Biochemist: The target is the N,N'-diacetylchitobiose-specific enzyme IIB component of PTS, with this sequence: MKNIVLCCAAGMSTSMLVQRMQAAAQQKGVEVSIKAVPVAEFKDNLAAADIILLGPQVKYEQAKLQAMADPFGKKVAVIDMMDYGMMKGDAVLDKALKLME

The starting antibody Fv is: VH: DVQLQESGPSLVKPSQTLSLTCSVTGDSITSGFWSWIRKFPGNRLEYMGYVAYDGNTYYNPSLKSRISITRDTSKNQYYLDLNSVTTEDTATYYCANVMSFYWGQGTLVTVSA VL: DIVLTQSPATLSVTPGNSVSLSCRASQSVLLQLHWYQQKSHESPRLLIKYALIRASGIPSRFSGSGSGTDFTLSINSVETEDFGMYFCQQALDDLVTFGGGTKLEIK

Modelled complex:
Amino acid sequence: MKNIVLCCAAGMSTSMLVQRMQAAAQQKGVEVSIKAVPVAEFKDNLAAADIILLGPQVKYEQAKLQAMADPFGKKVAVIDMMDYGMMKGDAVLDKALKLME
Amino acid sequence: DVQLQESGPSLVKPSQTLSLTCSVTGDSITSGFWSWIRKFPGNRLEYMGYVAYDGNTYYNPSLKSRISITRDTSKNQYYLDLNSVTTEDTATYYCANVMSFYWGQGTLVTVSA
Amino acid sequence: DIVLTQSPATLSVTPGNSVSLSCRASQSVLLQLHWYQQKSHESPRLLIKYALIRASGIPSRFSGSGSGTDFTLSINSVETEDFGMYFCQQALDDLVTFGGGTKLEIK
Repeated sequence: MKNIVLCCAAGMSTSMLVQRMQAAAQQKGVEVSIKAVPVAEFKDNLAAADIILLGPQVKYEQAKLQAMADPFGKKVAVIDMMDYGMMKGDAVLDKALKLME
Repeated sequence: DVQLQESGPSLVKPSQTLSLTCSVTGDSITSGFWSWIRKFPGNRLEYMGYVAYDGNTYYNPSLKSRISITRDTSKNQYYLDLNSVTTEDTATYYCANVMSFYWGQGTLVTVSA
Repeated sequence: DIVLTQSPATLSVTPGNSVSLSCRASQSVLLQLHWYQQKSHESPRLLIKYALIRASGIPSRFSGSGSGTDFTLSINSVETEDFGMYFCQQALDDLVTFGGGTKLEIK
């Protein structure tokens, strides 16, 4: 099972994106755990995550958080603004899965 | 073919609790976010809050804990309770799913002595 | 709160002319900005979703543009049935907010 952690603001849009990612995973028959946490909880979730996805609003944190994740061999990637804005859960999932290959 | 229909009293006295029901057909309230929105005289819209697919709620801070949104999944209905109403709560009340873009027809509630 | 400021408050137009309605957000809402039309005694009618995408059944004279904080609804060749109120709405976080509206009226 792959663990995907989204670091972005909690809220209705983020919750819907996670739900659409979960639905896409079920439809593809892929075993994943998907959850969203605030950026402040990044460190607490780093060890358990297989990949960390940043909301586009906090893109400026990417280099700093990637440096923290590098010793653990973990990828920190920014969610595409169009994918987040239009709630394209399948696209976000597919890109995350590709980055974990 | 998703429909949301508001029901409840059209007249409520000041200091009472305004209670409304939203009946949902064509979709399950255990999926998505189910909201209450009101439109005041003068066309100002105010988001009141939601009950989510998992039963979690969110309330507009401006309503200062006067609001309660609950649901009954066996009836596929969700509810608005607004306590201690004043004439300033006179509005057309809508149930809505804002992430799926569904709105009810709206029901006018007048708060008057 | 994310404040949506619509301008102008009222827009008088002769049928056949084109208009643009503005919605500005106090902070970025990405593409989570939607446009509605509301006529008297009706529920809101979705026109444009996600700033850019025309809703099903909406005439092609309606279009949306913008992202982040600055959004525009354009109506080419306004028709008499287009008169009424127009609202923008954002749903980025849990607190949904609406613009104050633009009234489109006959000149």

Structural biologist: Every structure and binding change here is a computed prediction, unconfirmed by measurement.

Biochemist: Numbering sequentially along the binder's heavy chain (HC) and light chain (LC), do HC Phe33 to Asn, HC Tyr50 to Phe and LC Tyr50 to Phe push affinity up or down?

Structural biologist: Down, by prediction. HC Phe33 lies against target Met12, Ser15 and Met16, while Asn only grazes the first two. Both new phenylalanines keep methionine contacts, though the LC one loses target Met87. Losing the ring at HC position 33 plausibly hurts, but no swap is isolated.

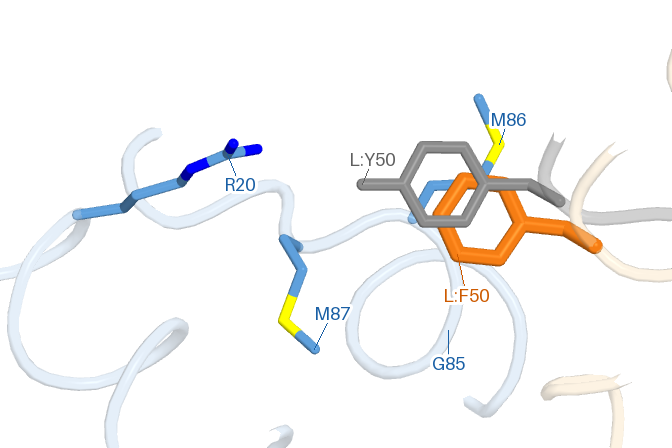
LC Tyr50 to Phe beside target Gly85, Met86 and Met87, with the old side chain gray, the new orange and target residues blue. Each close-up shows one of several predicted models, with close polar atoms joined by dashes; the text goes by what most predictions agree on, which may be fewer bonds.

Biochemist: Is my colleague right that LC Leu31 to Ser, Ile53 to Phe and Asp94 to Met bind more poorly than the current lead?

Structural biologist: Yes, far more poorly in the prediction. Originally, Leu31 meets target Met82 and Gly85, Ile53 meets target Met86, and Asp94 hydrogen-bonds to the target's Met12 backbone, which a methionine side chain cannot readily do. The variant has no reliable placement, so its contacts are unknown.

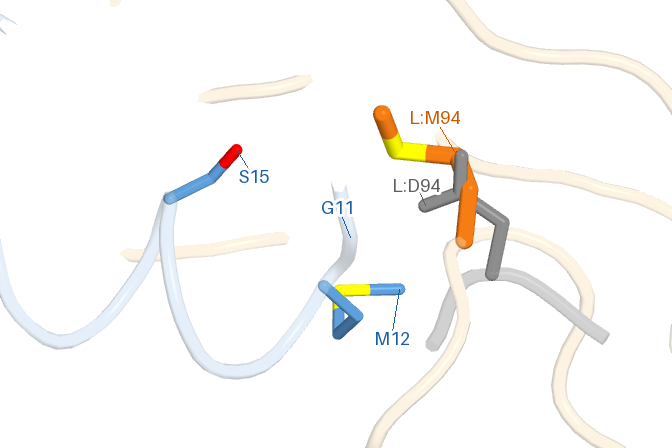
LC Asp94 to Met near target Gly11, Met12 and Ser15.

Biochemist: Your verdict on HC Tyr50 to Leu with LC Ala91 to Glu and Leu92 to Phe: help, hindrance or neither?

Structural biologist: A large predicted hindrance. In the current lead, HC Tyr50 touches target Met12, and the backbones of LC Ala91 and Leu92 hydrogen-bond to target Ser13. Bigger side chains might crowd that close approach, but this complex is also too uncertain to read.

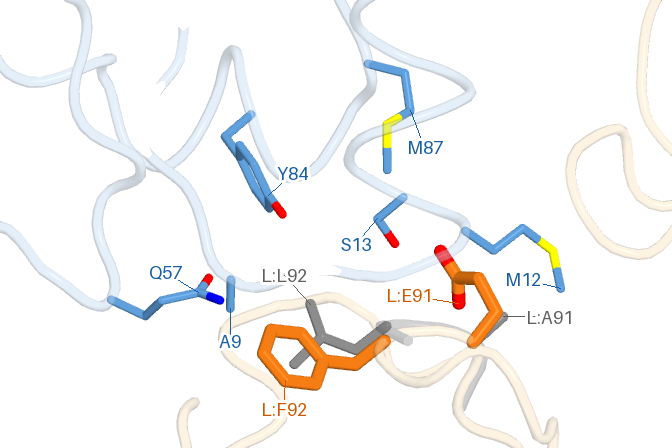
LC Leu92 to Phe and Ala91 to Glu around target Met12, Ser13 and Gln57.

Biochemist: Which way does affinity move with HC Tyr53 to Thr, LC Leu31 to Phe and LC Tyr50 to Met?

Structural biologist: Neither way, the predictions suggest. Thr only brushes target Gln19, where Tyr rested. Phe keeps target Met82 but loses Gly85, and Met retains just target Met86. Thinner contacts seem tolerable here, unless opposing effects cancel.

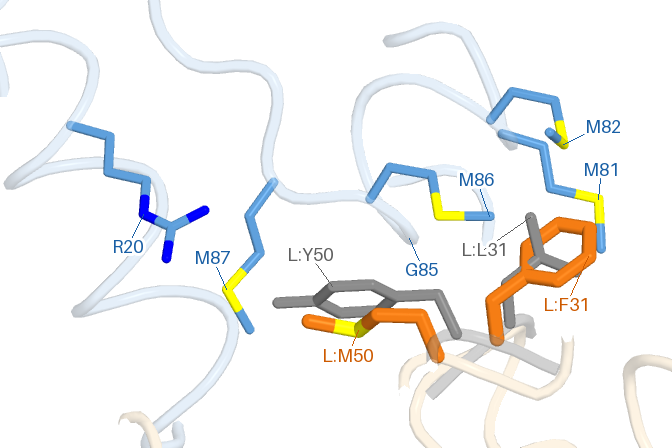
LC Tyr50 to Met and Leu31 to Phe near target Met82, Gly85 and Met86.

Biochemist: Do HC Gly32 to Gln, HC Met99 to Leu and LC Asp94 to Gln weaken binding?

Structural biologist: No, predicted binding is comparable. HC Gln32 stays peripheral, and HC Leu99 keeps target Met12 and Met16 while adding Met87. That hydrophobic gain may offset the lost hydrogen bonds from LC position 94 to target Met12 and LC Leu92 to target Ser13.

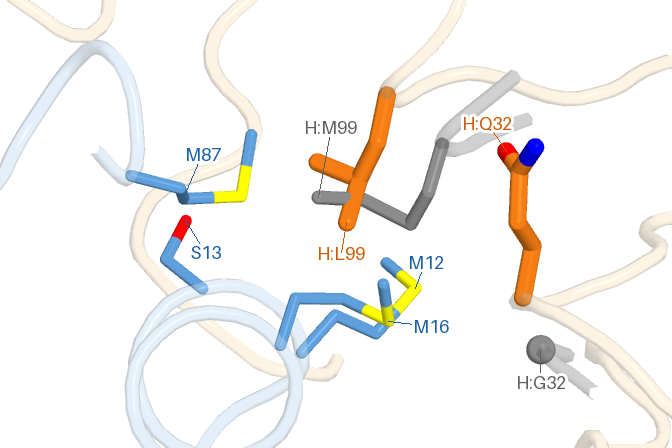
HC Met99 to Leu and Gly32 to Gln near target Met12, Met16 and Met87.

Biochemist: Are HC Tyr50 to Asn, LC Leu31 to Gly and LC Asp93 to Leu a help or a hindrance?

Structural biologist: A hindrance, as modelled. Asn scarcely reaches target Met12, Gly gives up target Met82, and LC Leu93 is as marginal as Asp was. Uncovering those methionines probably costs hydrophobic burial.

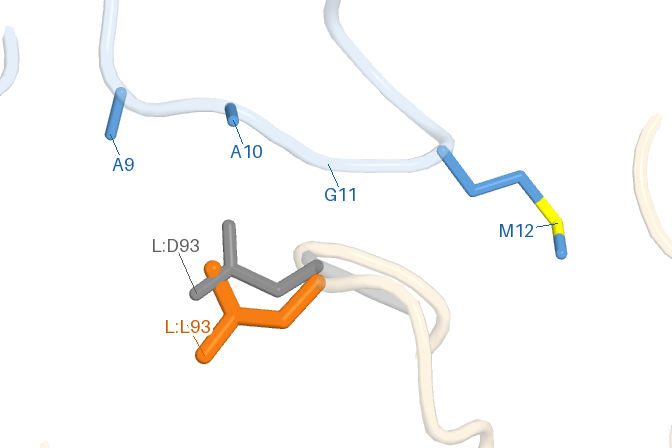
LC Asp93 to Leu beside target Ala10, Gly11 and Met12.

Biochemist: Up or down for HC Phe33 to His with LC Leu31 to Ile and Ile53 to Arg?

Structural biologist: Predicted affinity stays about level. His loses target Ser15 but, unlike Asn, holds Met12 and Met16, so a flat ring may suffice. Ile adds target Met86 to the old leucine contacts, and Arg still lies against Met86, perhaps through its aliphatic stem.

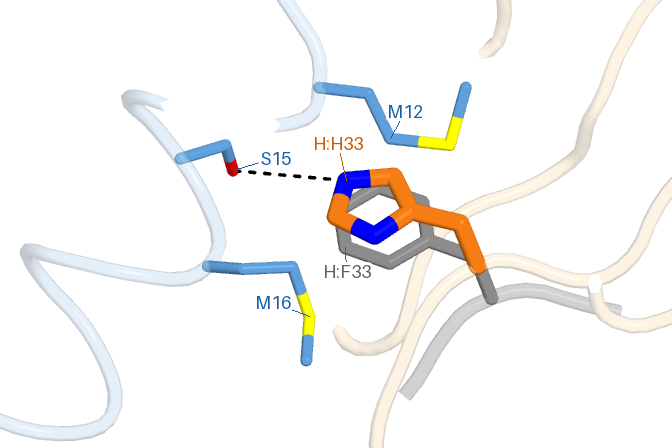
HC Phe33 to His against target Met12, Ser15 and Met16.

Biochemist: Would LC Leu92 to Tyr, Asp93 to Ser and Asp94 to Tyr bind more poorly than the current lead?

Structural biologist: Yes, that is the prediction. Tyr92 forms new hydrogen bonds with target Met12 and Gln57, Ser93 stays marginal, and Tyr94 trades the target Met12 backbone bond for one to Ser15. Meanwhile HC Val98 loses target Met12 and LC Leu30 loses target Pro56. Extra hydrogen bonds need not compensate for disturbed packing.

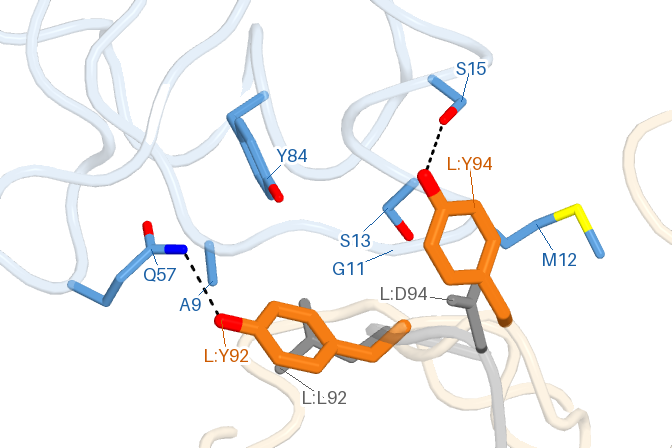
LC Leu92 to Tyr and Asp94 to Tyr around target Met12, Ser13, Ser15 and Gln57.

Biochemist: What is your verdict on HC Tyr53 to Met with LC Ser28 to Glu and Ile53 to Leu?

Structural biologist: A predicted help, and this becomes the current lead. Met keeps target Gln19, Leu keeps target Met86, and Glu makes no lasting contact. HC Ser31 gains a hydrogen bond to Gln19, and LC Leu92 gains one to the target's Ser13 backbone, although LC Ala91 loses its bond there. The benefit may come from subtle reseating, with no single swap creditable.

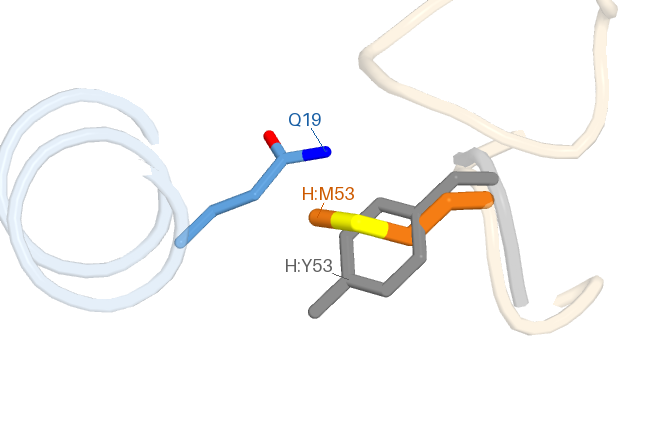
HC Tyr53 to Met beside target Gln19.

Biochemist: Do HC Tyr50 to Ile, LC Leu31 to Val and LC Leu92 to Phe raise or lower affinity?

Structural biologist: They lower it sharply in the model. Ile still touches target Met12 and Val adds target Met81 to Met82, but Phe loses the bond to the target's Ser13 backbone. The binder shifts, taking HC Phe33 off target Met12 and Ser15, which new bonds to target Gln19 apparently cannot repay.

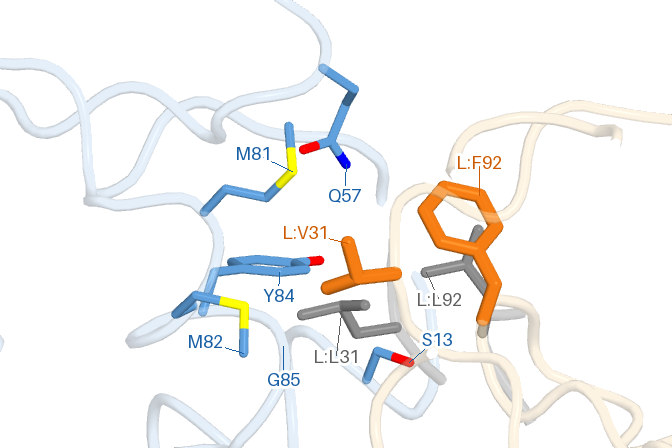
LC Leu92 to Phe and Leu31 to Val near target Ser13, Met81 and Met82.

Biochemist: My colleague expects weaker binding from HC Gly32 to Ser with LC Leu52 to Ser and Asp93 to Thr. Is that so?

Structural biologist: No, computed binding is similar. These positions at most skim the target, before and after. HC Ser31 and LC Leu92 lose their hydrogen bonds, while LC Ala91 regains target Ser13 and HC Met53 reaches target Ser15, perhaps balancing things. The current lead stays.

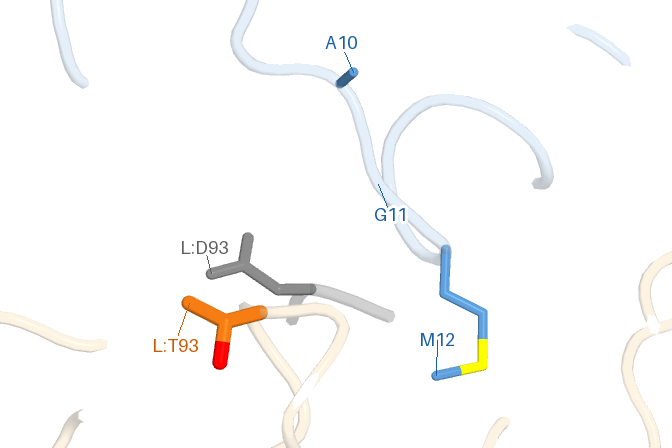
LC Asp93 to Thr near target Ala10, Gly11 and Met12.

Biochemist: Help, hindrance or neither: HC Tyr50 to Phe with LC Leu92 to Thr and Asp93 to Trp?

Structural biologist: A large hindrance, by prediction. Phe keeps target Met12, and Trp reaches target Ala9 and Gln57, where Asp had little contact. Thr loses the bond to the target's Ser13 backbone. The LC loop may be distorted, though the missing HC tyrosine hydroxyl could also matter.

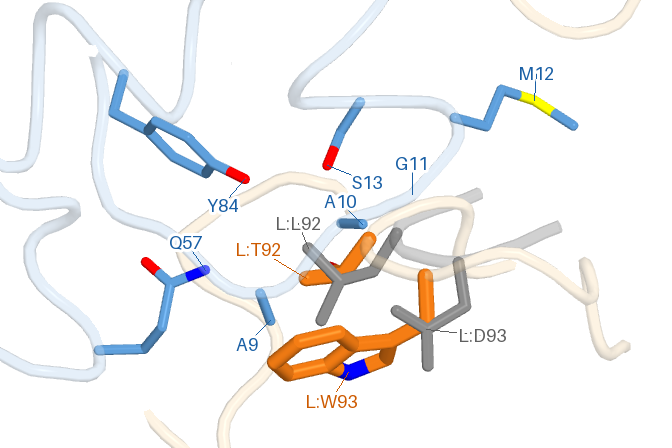
LC Asp93 to Trp and Leu92 to Thr near target Ala9, Ser13 and Gln57.

Biochemist: Where do LC Leu30 to Tyr, Tyr50 to Pro and Asp94 to Ile take affinity?

Structural biologist: Far down, the model says. Tyr30 adds target Pro56 and Met81 to Gln57 and Tyr84. But Pro abandons target Met86, Ile cannot hydrogen-bond to the target's Met12 backbone, and LC Leu92 loses its bond to the Ser13 backbone. Those losses plausibly dominate.

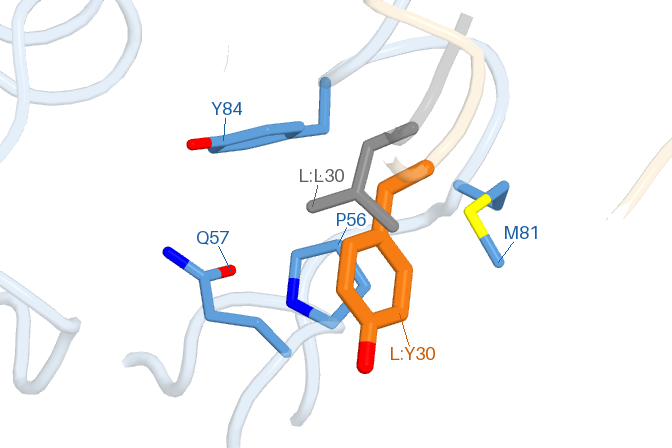
LC Leu30 to Tyr among target Pro56, Gln57, Met81 and Tyr84.

Biochemist: Is binding poorer with HC Met53 to Phe, LC Gln32 to Leu and LC Asp93 to Thr?

Structural biologist: Yes, it is predicted to be. Phe loses target Gln19, as does HC Ser31, while Thr remains peripheral. LC Gln32 hydrogen-bonds to the target's Gly85 backbone; Leu instead nestles against target Tyr84, Gly85 and Met87, possibly leaving that polar group unpartnered.

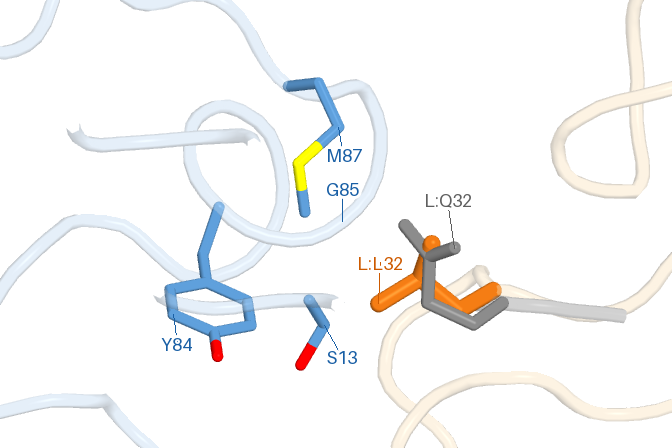
LC Gln32 to Leu beside target Tyr84, Gly85 and Met87.

Biochemist: And your verdict on LC Leu30 to Ile, Leu31 to Phe and Tyr50 to Phe?

Structural biologist: A predicted help, making this the current lead. Ile30 and Phe31 both add target Met81, Phe50 adds target Met87, and the previous contacts of all three persist. LC Ala91 also regains its bond to target Ser13. Fuller hydrophobic cover of the methionines is the likely reason. Both phenylalanines appeared earlier without a gain, so context seems to matter.

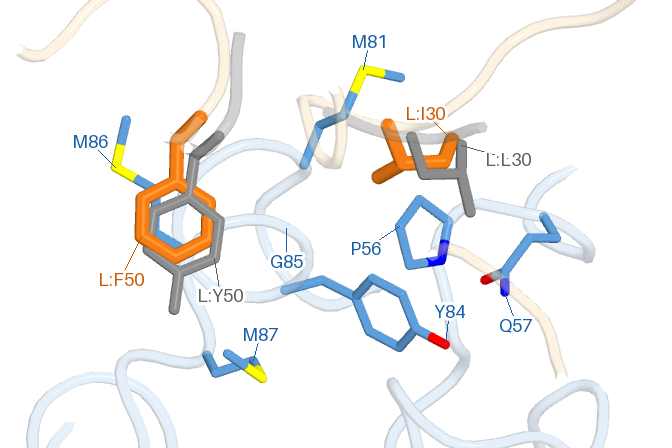
LC Leu30 to Ile and Tyr50 to Phe near target Met81, Tyr84, Met86 and Met87.

Biochemist: Do LC Gln32 to Leu, Phe50 to Ser and Asp94 to Ala push affinity up or down?

Structural biologist: Steeply down, as computed. Leu and Ala remove the hydrogen bonds to the target's Gly85 and Met12 backbones. Ser bonds to Gly85 and still touches target Met86, but loses Met87. HC Phe33 also leaves target Met16, suggesting wider loosening.

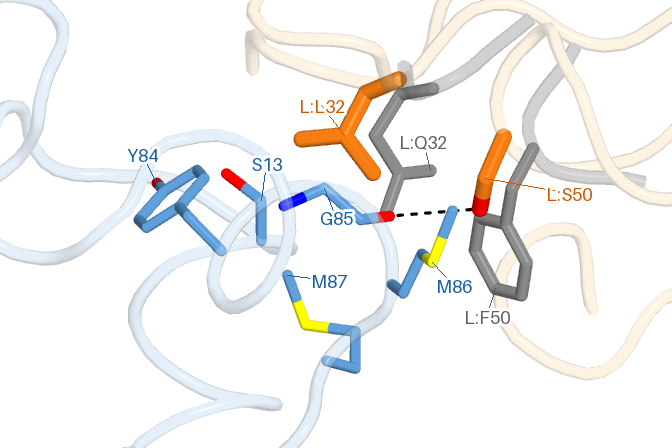
LC Gln32 to Leu and Phe50 to Ser near target Gly85, Met86 and Met87.

Biochemist: Would LC Ile30 to Trp, Leu52 to Glu and Val96 to Thr bind more poorly than the current lead?

Structural biologist: Yes, much more poorly by prediction. Trp gains target Pro56 but loses Tyr84. Glu and Thr, like their predecessors, only graze target Met82 and Met12 respectively. Bulk, or polarity beside methionines, may hurt, but the contacts hardly explain so large a drop.

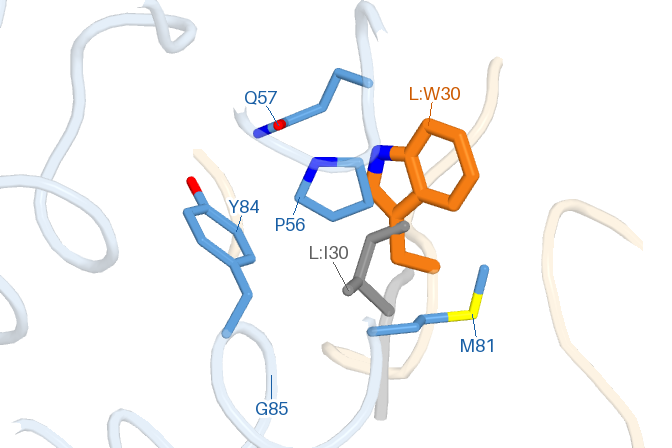
LC Ile30 to Trp among target Pro56, Gln57, Met81 and Tyr84.

Biochemist: Which design is best overall?

Structural biologist: The one carrying HC Tyr53 to Met and LC Ser28 to Glu, Leu30 to Ile, Leu31 to Phe, Tyr50 to Phe and Ile53 to Leu. It has a confidently modelled interface and is predicted to bind far better than the start: VH: DVQLQESGPSLVKPSQTLSLTCSVTGDSITSGFWSWIRKFPGNRLEYMGYVAMDGNTYYNPSLKSRISITRDTSKNQYYLDLNSVTTEDTATYYCANVMSFYWGQGTLVTVSA VL: DIVLTQSPATLSVTPGNSVSLSCRASQEVIFQLHWYQQKSHESPRLLIKFALLRASGIPSRFSGSGSGTDFTLSINSVETEDFGMYFCQQALDDLVTFGGGTKLEIK

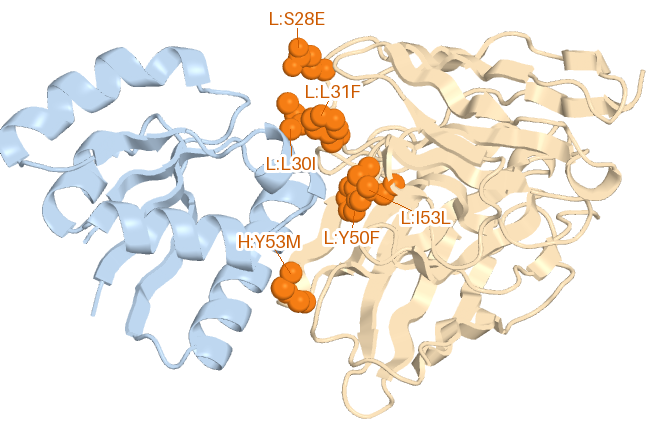
The whole final complex, target pale blue and binder pale orange, with side chains that differ from the start as orange spheres.

Biochemist: So what does this target want from a binder?

Structural biologist: The predictions favor hydrophobic cover for its methionines. HC Phe33, Tyr50, Val98 and Met99 surround target Met12, with Phe33 and Met99 also covering Met16. LC Ile30, Phe31, Phe50 and Leu53 span target Met81, Met82, Met86 and Met87. At the edge, HC Met53 rests against target Gln19.

They also favor a few polar anchors: LC Gln32 to the target's Gly85 backbone, LC Asp94 to its Met12 backbone, and the LC Ala91 and Leu92 backbones to its Ser13.

Because swaps come in groups, the warnings are inferences. Every round replacing HC Tyr50, LC Gln32 or LC Leu92 fares worse, even with new contacts. The predictions also disfavor large aromatics at LC position 30, and small residues at HC position 33 or LC positions 31 and 50.